A binder at this site had to cover exposed hydrophobic side chains while also satisfying the charged and polar groups among them, across a surface built from helix, strands and loops. The target was the HicB-like antitoxin of toxin-antitoxin system domain-containing protein from Candidatus Kuenenbacteria, and the starting design was a helical minibinder of 94 residues.

Target sequence: MPYNFTKQIRVIIEKDEDGIYIASVPSLSGCHTQAKTYEKVVERIQQAAGLYLEVMRDKDQLKHLLAKREPSFLAVEDLAIRI

Starting binder sequence: NEEKERANLKGRLILAILAAVVEDGEVKKEIEKLREEIRKKKYKPESKVEKMILKLLKKIAKIFSKRIKKFQLEFFKKEFSPEFVEKVEKIFAQ

Here is the predicted structure of the unmutated complex.
């Protein structure tokens, strides 16, 4: 029986020095993509993660990935440091 | 059989990632065809999966940013032999 549900997956999006957006999924080893725009990289990383999880589901590997949950995200901050 | 399943899993994961990076075109159609072939469990020994990946990378490596190449090499180092990784590094360096 296929198992379909929506899961939240942490995505990291960065912009490199050449202005290229880079997206990666820390919980899915090797799952990453790039695009020239933020909107496109979001589309592509969602597609990549979906295809990745489809492969893992077919091999009954999804259970192991879900048990390996990422820590809760709280914040990323740029702090001013007096020097 | 475990070796065959592991090689097929590696191939399916890499092709899924490549399908998401490659825009529309002839190479994307080739990737989708290969993904379907592996998904139907046509056995491909690891050496054939490696040759398939190298052939695809030669066609598309130029579109990859340096950071994506780094992520891919880190993944390949975990999953493939040092000899395969060296061939990928040569492709990425061109």
């Amino acid at each position: 029986m296929p198992y379909n549900f929506t899961k939240q997956i942490r995505v990291i999006i960065e912009k490199d020095e050449d202005g290229i957006y880079i997206a990666s999924v820390p919980s899915l080893s090797g799952c990453h993509t790039q695009a020239k725009t933020y909107e496109k990289v979001v589309e592509r990383i969602q597609q990549a993660a979906g295809l990745y999880l489809e492969v893992m589901r077919d091999k009954d590997q999804l259970k192991h990935l879900l048990a390996k949950r990422e820590p809760s995200f709280l914040a990323v901050e740029d702090l001013a440091i007096r020097i | 059989n475990e070796e065959k399943e592991r090689a097929n899993l590696k191939g399916r994961l890499i092709l899924a990632i490549l399908a998401a990076v490659v825009e529309d075109g002839e190479v994307k159609k080739e990737i989708e065809k290969l993904r379907e072939e592996i998904r139907k469990k046509k056995y491909k020994p690891e050496s054939k999966v490696e040759k398939m990946i190298l052939k695809l990378l030669k066609k598309i490596a130029k579109i990859f940013s340096k950071r994506i190449k780094k992520f891919q090499l880190e993944f390949f180092k975990k999953e493939f032999s040092p000899e395969f990784v060296e061939k990928v590094e040569k492709i990425f360096a061109q």

All structures and binding effects described here were computed, and none was measured. In the starting model, binder helix 1 lay mainly against the helical part of the site, while helix 4 and the loop before it met the strands. Each candidate carried binder mutations and was compared with the parent sequence, the best design up to that point.

## Candidate 1: F75H

F75H was predicted to impair binding. Binder Phe75 had rested on the target loop at Ser29 and Gly30. Histidine, being smaller and more polar, may have covered this loop less well, but the candidate could not be placed reliably on the target.

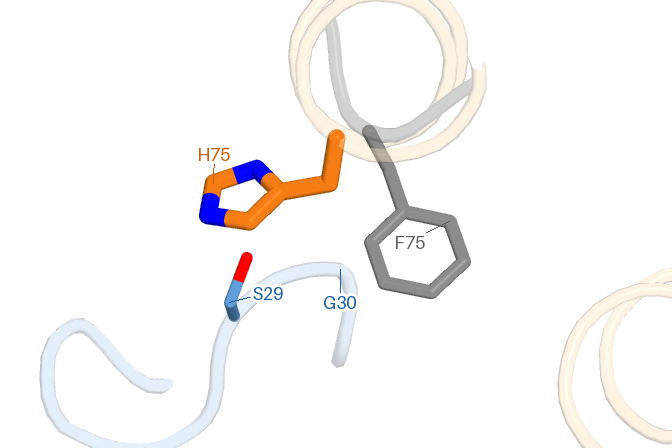
F75H overlaid on the parent pose near target Ser29 and Gly30, with the old side chain in gray, the new one in orange and target residues in blue. These views use one predicted model apiece and draw its polar contacts as dashes; the text counts only contacts that most of the models share.

## Candidate 2: S65Q and R67K

Computed binding went down with S65Q and R67K. Binder Ser65 had hydrogen-bonded to target Gln34 through both backbone and side chain, while binder Arg67 paired with target Glu14 and lay against Ile22. Lysine kept the charge but not the flat guanidinium group, and glutamine lengthened the loop side chain. With no dependable structure, their effects could not be separated.

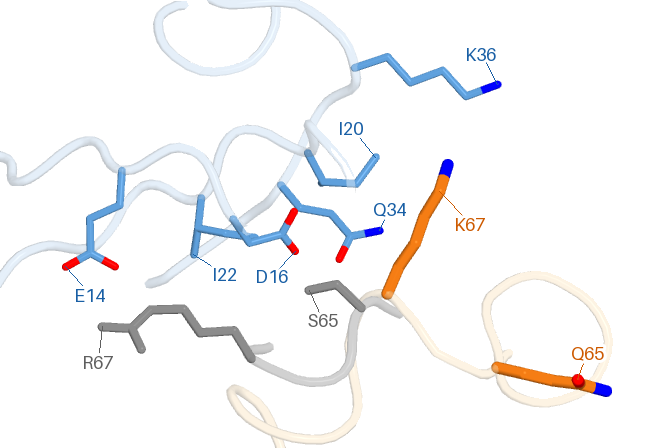
S65Q and R67K overlaid on the parent pose near target Glu14, Ile22 and Gln34.

## Candidate 3: R67G

The calculation disfavored R67G. Glycine removed the side chain that had reached target Glu14 and Ile22, and it generally destabilizes helices. Either effect could have contributed, although the model gave no clear binding mode.

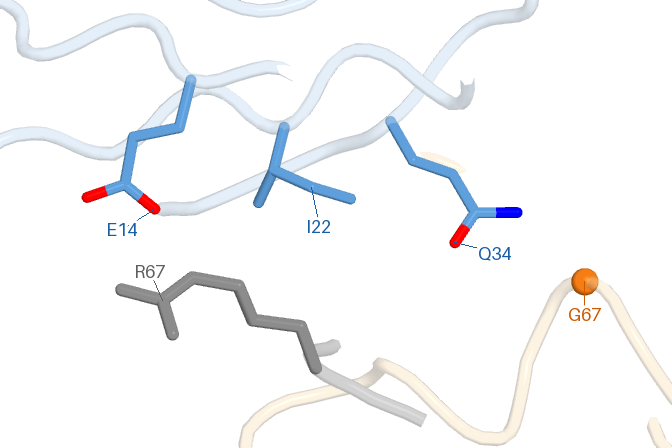
R67G overlaid on the parent pose beside target Glu14, Ile22 and Gln34.

## Candidate 4: A20W, R35Y and S65H

Together, A20W, R35Y and S65H were predicted to impair binding. Binder Ala20 had sat against target Ala48, binder Arg35 had paired with target Glu54, and binder Ser65 had bonded to target Gln34. Crowding by tryptophan, loss of the charge and disturbance of the loop were all plausible causes, but the new complex was too uncertain to interpret.

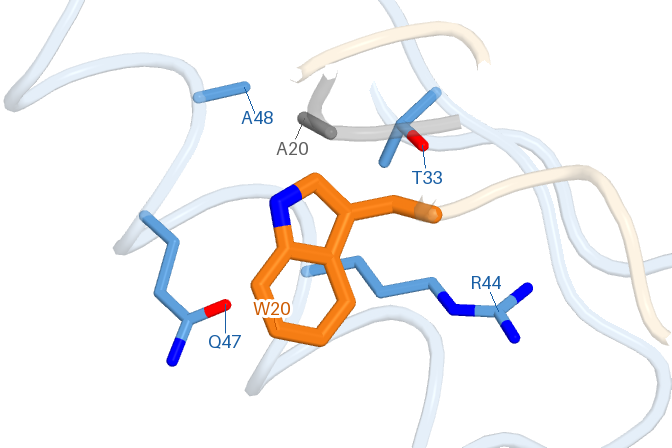
A20W among target Thr33, Arg44, Gln47 and Ala48.

## Candidate 5: R12V, L13R and F64L

With R12V, L13R and F64L, computed binding fell. Valine could not retain the salt bridge from binder Arg12 to target Asp58, and L13R put a charge where leucine had covered target Tyr52 and Val55. Binder Phe64 had only grazed target Gln34, so the helix 1 mutations seemed the likelier causes, though no trustworthy pose emerged.

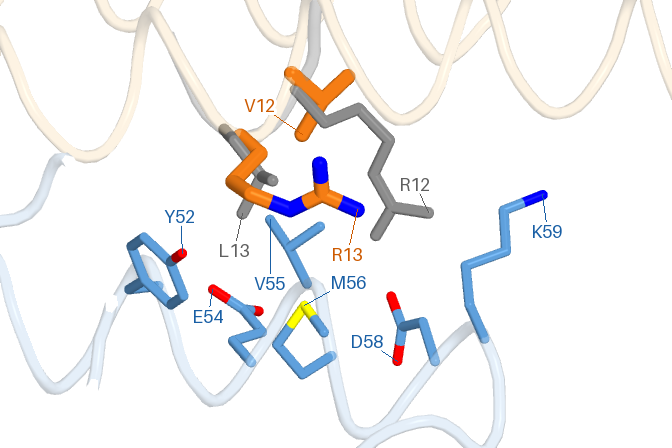
R12V and L13R overlaid on the parent pose near target Tyr52, Val55 and Asp58.

## Candidate 6: F75L

F75L was disfavored by the calculation. Leucine preserved the hydrophobic character facing target Ser29 and Gly30, yet the binder's placement became uncertain. In this parent sequence, hydrophobicity alone apparently did not replace the phenyl ring.

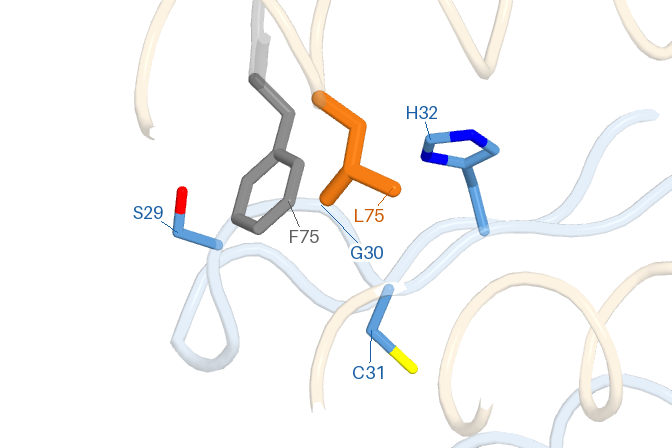
F75L overlaid on the parent pose along target Ser29, Gly30, Cys31 and His32.

## Candidate 7: I17L and A19L

I17L and A19L left computed binding essentially unchanged. Binder Leu17 met target Gly30, Cys31 and Tyr52 just as isoleucine had, and binder Leu19, like alanine, only brushed target Leu51. Changes elsewhere, including a salt bridge from binder Glu5 to target Lys59, brought no net benefit, and the starting design remained the parent sequence.

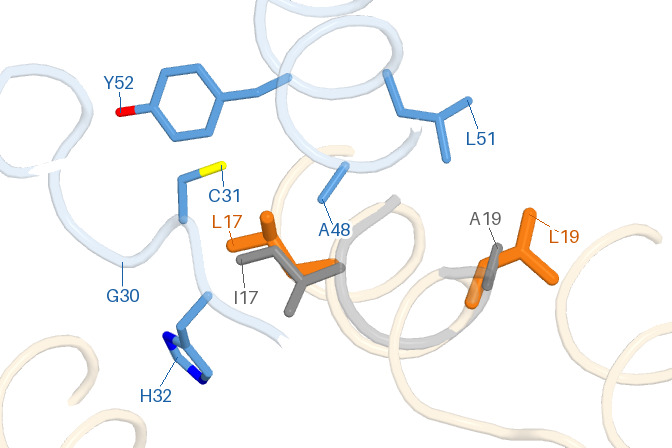
I17L and A19L with target Gly30, Cys31, Leu51 and Tyr52.

## Candidate 8: A20P

A20P was predicted to improve binding and was carried forward. Where alanine had contacted only target Ala48, proline also lay against target Arg44 and Gln47, and its backbone hydrogen-bonded to Arg44. Binder Glu23 stopped packing against that arginine but kept its salt bridge. Proline often disrupts helices, but near the end of helix 1 its compact ring appeared to add contact surface at little cost.

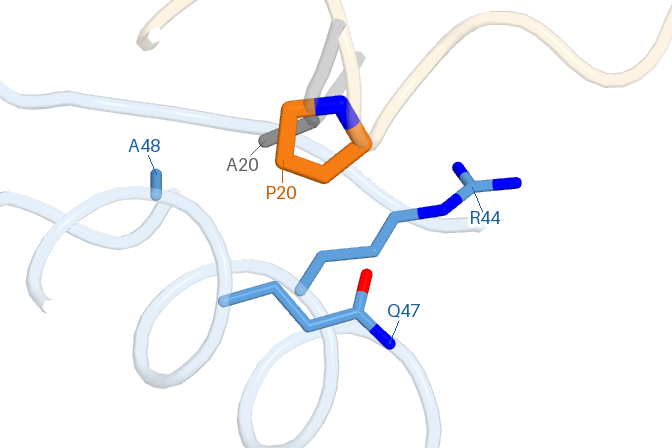
A20P beside target Arg44, Gln47 and Ala48.

## Candidate 9: R12K and Q72L

The calculation was largely indifferent to R12K with Q72L, and neither was kept. Binder Lys12 still touched target Val55, but lost the salt bridge to Asp58 and lay near the like charge of Lys59. Binder Leu72 gave up glutamine's contact with target His32. These losses did not explain the neutral result, unless the contacts had contributed little.

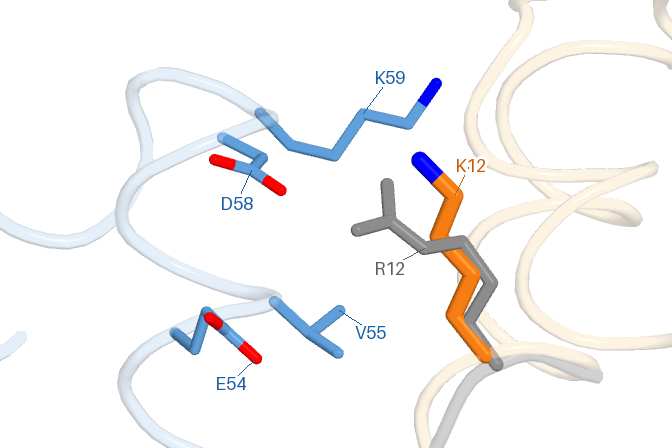
R12K near target Glu54, Val55, Asp58 and Lys59.

## Candidate 10: A19L and F71R

Computed binding went up with A19L and F71R, and both entered the parent sequence. Binder Phe71 had lain on target Ile22 and His32, whereas arginine formed a salt bridge with target Glu14, in place of binder Arg67, and a hydrogen bond to target Ser24. Binder Leu19 now packed against target Leu51, and binder Asn8 bonded to target Lys59. Both charge pairing and added hydrophobic contact could have helped, since neither mutation was tested alone.

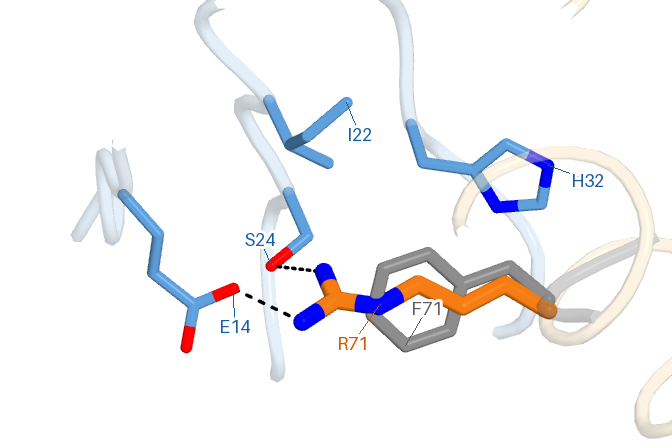
F71R with target Glu14, Ile22, Ser24 and His32.

## Candidate 11: L9D, V21L, F64M and S65H

The combination of L9D, V21L, F64M and S65H was strongly disfavored by the calculation. Binder Asp9 stayed against target Lys59, Leu21 reached target Thr33 as well as Gln34, and Met64 remained peripheral. Binder His65 kept the backbone bond to target Gln34 and added contacts with Asp16, Ile20 and Ile22. Hydrogen bonds from binder Asn8 and Arg71 disappeared, but given the gains, the contacts did not account for so large a decline.

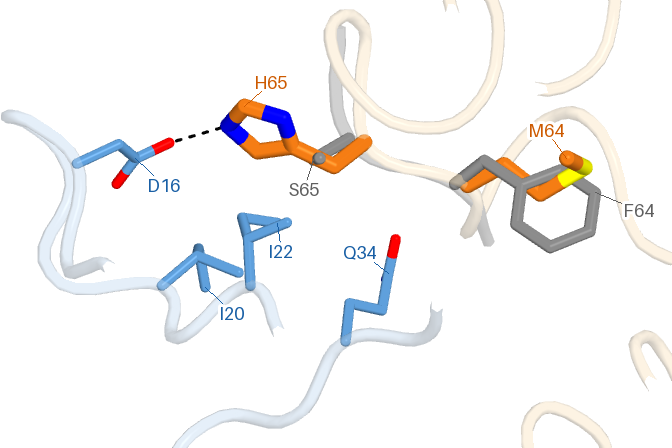
S65H and F64M near target Asp16, Ile20, Ile22 and Gln34.

## Candidate 12: I17V, E26F and F75S

Computed binding dropped sharply with I17V, E26F and F75S. Binder Ile17 had touched target Cys31, and binder Phe75 had covered target Ser29 and Gly30, while binder Glu26 had no consistent partner. Shrinking both side chains at the target loop might have loosened it, or the new phenylalanine might have disturbed binder helix 2. No reliable complex was available to decide.

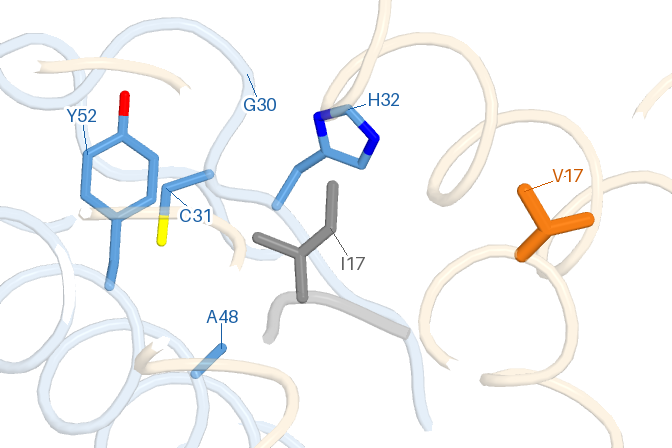
I17V overlaid on the parent pose near target Gly30, Cys31 and Tyr52.

## Candidate 13: A16W

A16W alone was predicted to impair binding severely. Alanine had sat on target Leu51, and tryptophan extended to target Ala48 and Tyr52 as well. However, binder Leu9 lost target Lys59, and binder Arg12 lost its salt bridge to target Asp58. The bulky indole probably wedged the early part of helix 1 away from the target.

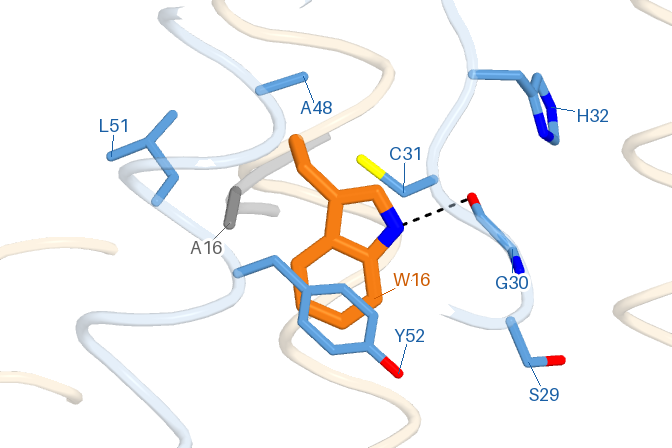
A16W among target Ala48, Leu51 and Tyr52 and the stretch from Ser29 to His32.

## Candidate 14: I63K, I68F and F75S

The calculation favored I63K, I68F and F75S, which together defined the new parent sequence. Binder Lys63 retained the backbone bond to target Gln34, and Phe68 covered target His32, Thr33 and Gln34 but no longer Ile22. Binder Ser75 only skimmed target Gly30 and His32. Nearby, binder Ser65 reached target Ile20, Arg67 regained target Glu14, and Gln72 hydrogen-bonded to target His32. Helix 4 seemed to have resettled so that Phe75 was dispensable, although no single mutation could be credited.

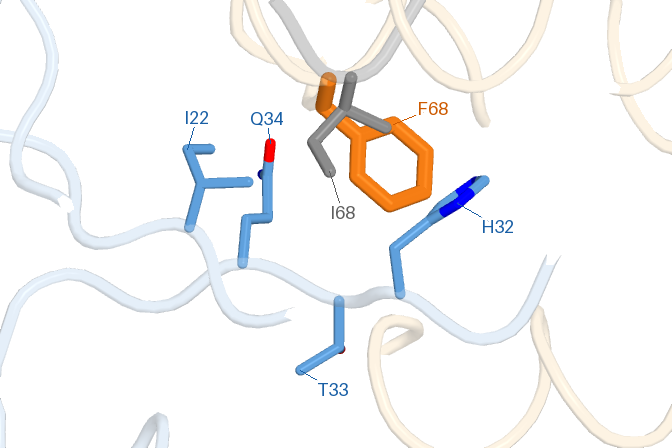
I68F with target Ile22, His32, Thr33 and Gln34.

## Candidate 15: K66N

K66N made no appreciable difference to predicted binding and was not retained. The lysine had lacked a stable target contact, and asparagine came only marginally within reach of target Glu17 and Asp18, as expected at the rim of an interface.

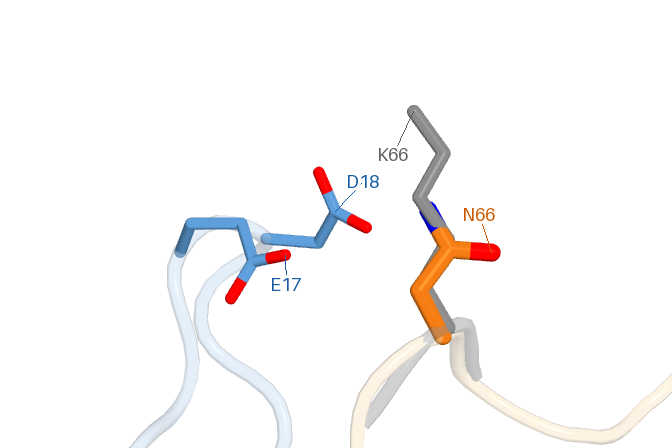
K66N near target Glu17 and Asp18.

## Candidate 16: L9Y, L13F, I17S and S75A

Computed binding went down with L9Y, L13F, I17S and S75A. Both aromatic residues broadened their contacts, binder Tyr9 adding target Val55 and Asp58, and binder Phe13 adding target Lys59. Binder Ser17 exchanged packing on target Cys31 and His32 for a hydrogen bond to the Gly30 backbone, while binder Ala75 remained marginal. Binder Glu5 lost target Lys59, and binder Pro20 lost target Leu51. Reduced hydrophobic burial or a shift of helix 1 may have outweighed the gains.

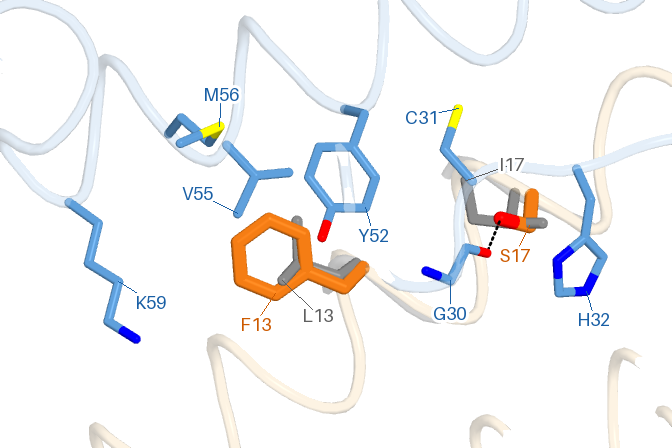
L13F and I17S with target Gly30, Cys31, Tyr52, Val55, Met56 and Lys59.

## Candidate 17: I17V, I38L, F68L and Q72H

I17V, I38L, F68L and Q72H were jointly predicted to improve binding, and all were kept. Binder Val17 contacted target Gly30, Cys31 and Tyr52, where isoleucine had met Cys31 and His32. Binder Leu68 recovered target Ile22, His72 packed against target His32 in place of a hydrogen bond, and Leu38 stayed outside the interface. New hydrogen bonds joined binder Arg71 to target His32 and binder Ser75 to target Gly30. The smaller side chains at 17 and 68 perhaps allowed closer seating. Both I17V and F75S had appeared in candidate 12, so that pair was not disfavored in every context.

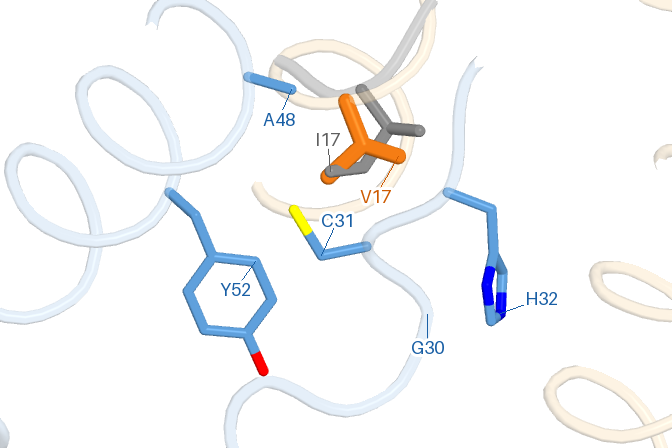
I17V among target Gly30, Cys31, His32, Ala48 and Tyr52.

## Candidate 18: R35Y, R67K and L68A

R35Y, R67K and L68A produced a large fall in computed binding. Binder Tyr35 engaged target Glu54 and Val55 where arginine had by now made little contact, and binder Lys67 preserved the salt bridge to target Glu14. Binder Ala68, however, scarcely reached the target strand surface that leucine had covered at Ile22 and from His32 to Gln34. That lost packing was the most plausible cause, although it was not isolated.

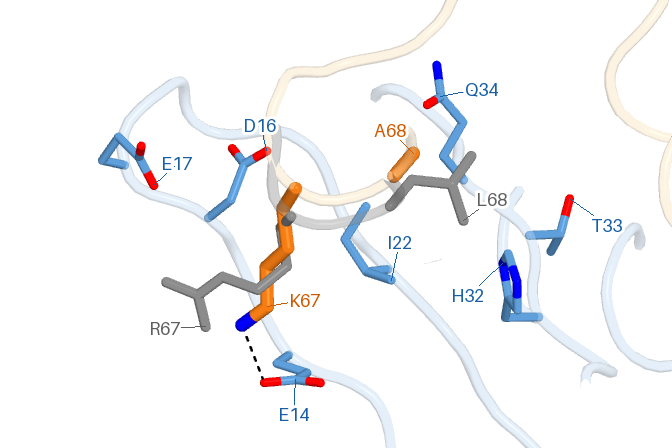
R67K and L68A with target Glu14, Asp16, Ile22, His32 and Gln34.

## The resulting design and the preferences of the site

Candidate 17 was the best design overall, with a confidently modelled interface and far better predicted binding than the start. It carried I17V, A19L, A20P, I38L, I63K, I68L, F71R, Q72H and F75S.

Final binder sequence: NEEKERANLKGRLILAVLLPVVEDGEVKKEIEKLREELRKKKYKPESKVEKMILKLLKKIAKKFSKRLKKRHLESFKKEFSPEFVEKVEKIFAQ

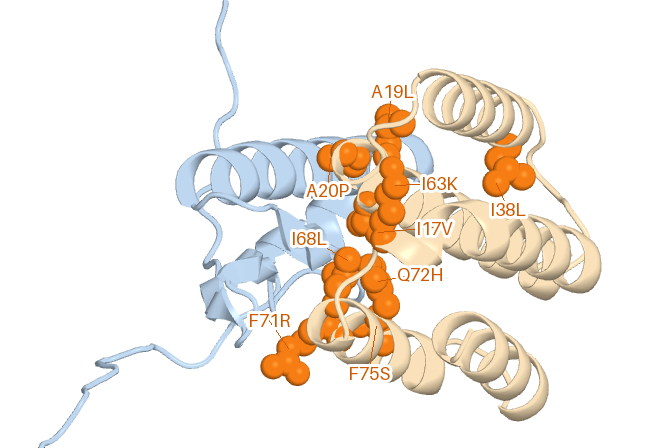
The final complex, with the target in pale blue, the binder in pale orange and side chains that differ from the start as orange spheres.

On binder helix 1, the predictions favored a nonpolar face of modest bulk. Leu13 covered target Tyr52, Val55 and Met56, while binder Ala16 and Leu19 met target Leu51. An aliphatic residue at binder position 17 faced target Gly30 and Cys31, and proline at 20 fitted against target Arg44, Gln47 and Ala48. Salt bridges from binder Arg12 to target Asp58 and from binder Glu23 to target Arg44 flanked this face, though the former appeared replaceable.

Against the strands, the predictions favored a substantial hydrophobic side chain at binder position 68, arginines at 67 and 71 near target Glu14, and hydrogen bonds to target Gln34 from the backbone at 63 and a serine at 65. Binder His72 and Ser75 completed the contacts around target His32 and Gly30, but replacing Phe75 was favored only alongside other mutations.

The clearest things to avoid were tryptophan at binder position 16 and glycine at 67, each disfavored on its own. Combined mutations also cautioned, less directly, against a charge at 13, a polar residue at 17, a large ring at 20, a longer side chain at 65 and alanine at 68. Overall, the predictions favored side chains sized to keep both binder helices seated, over larger ones that gained local contacts at the expense of their neighbors.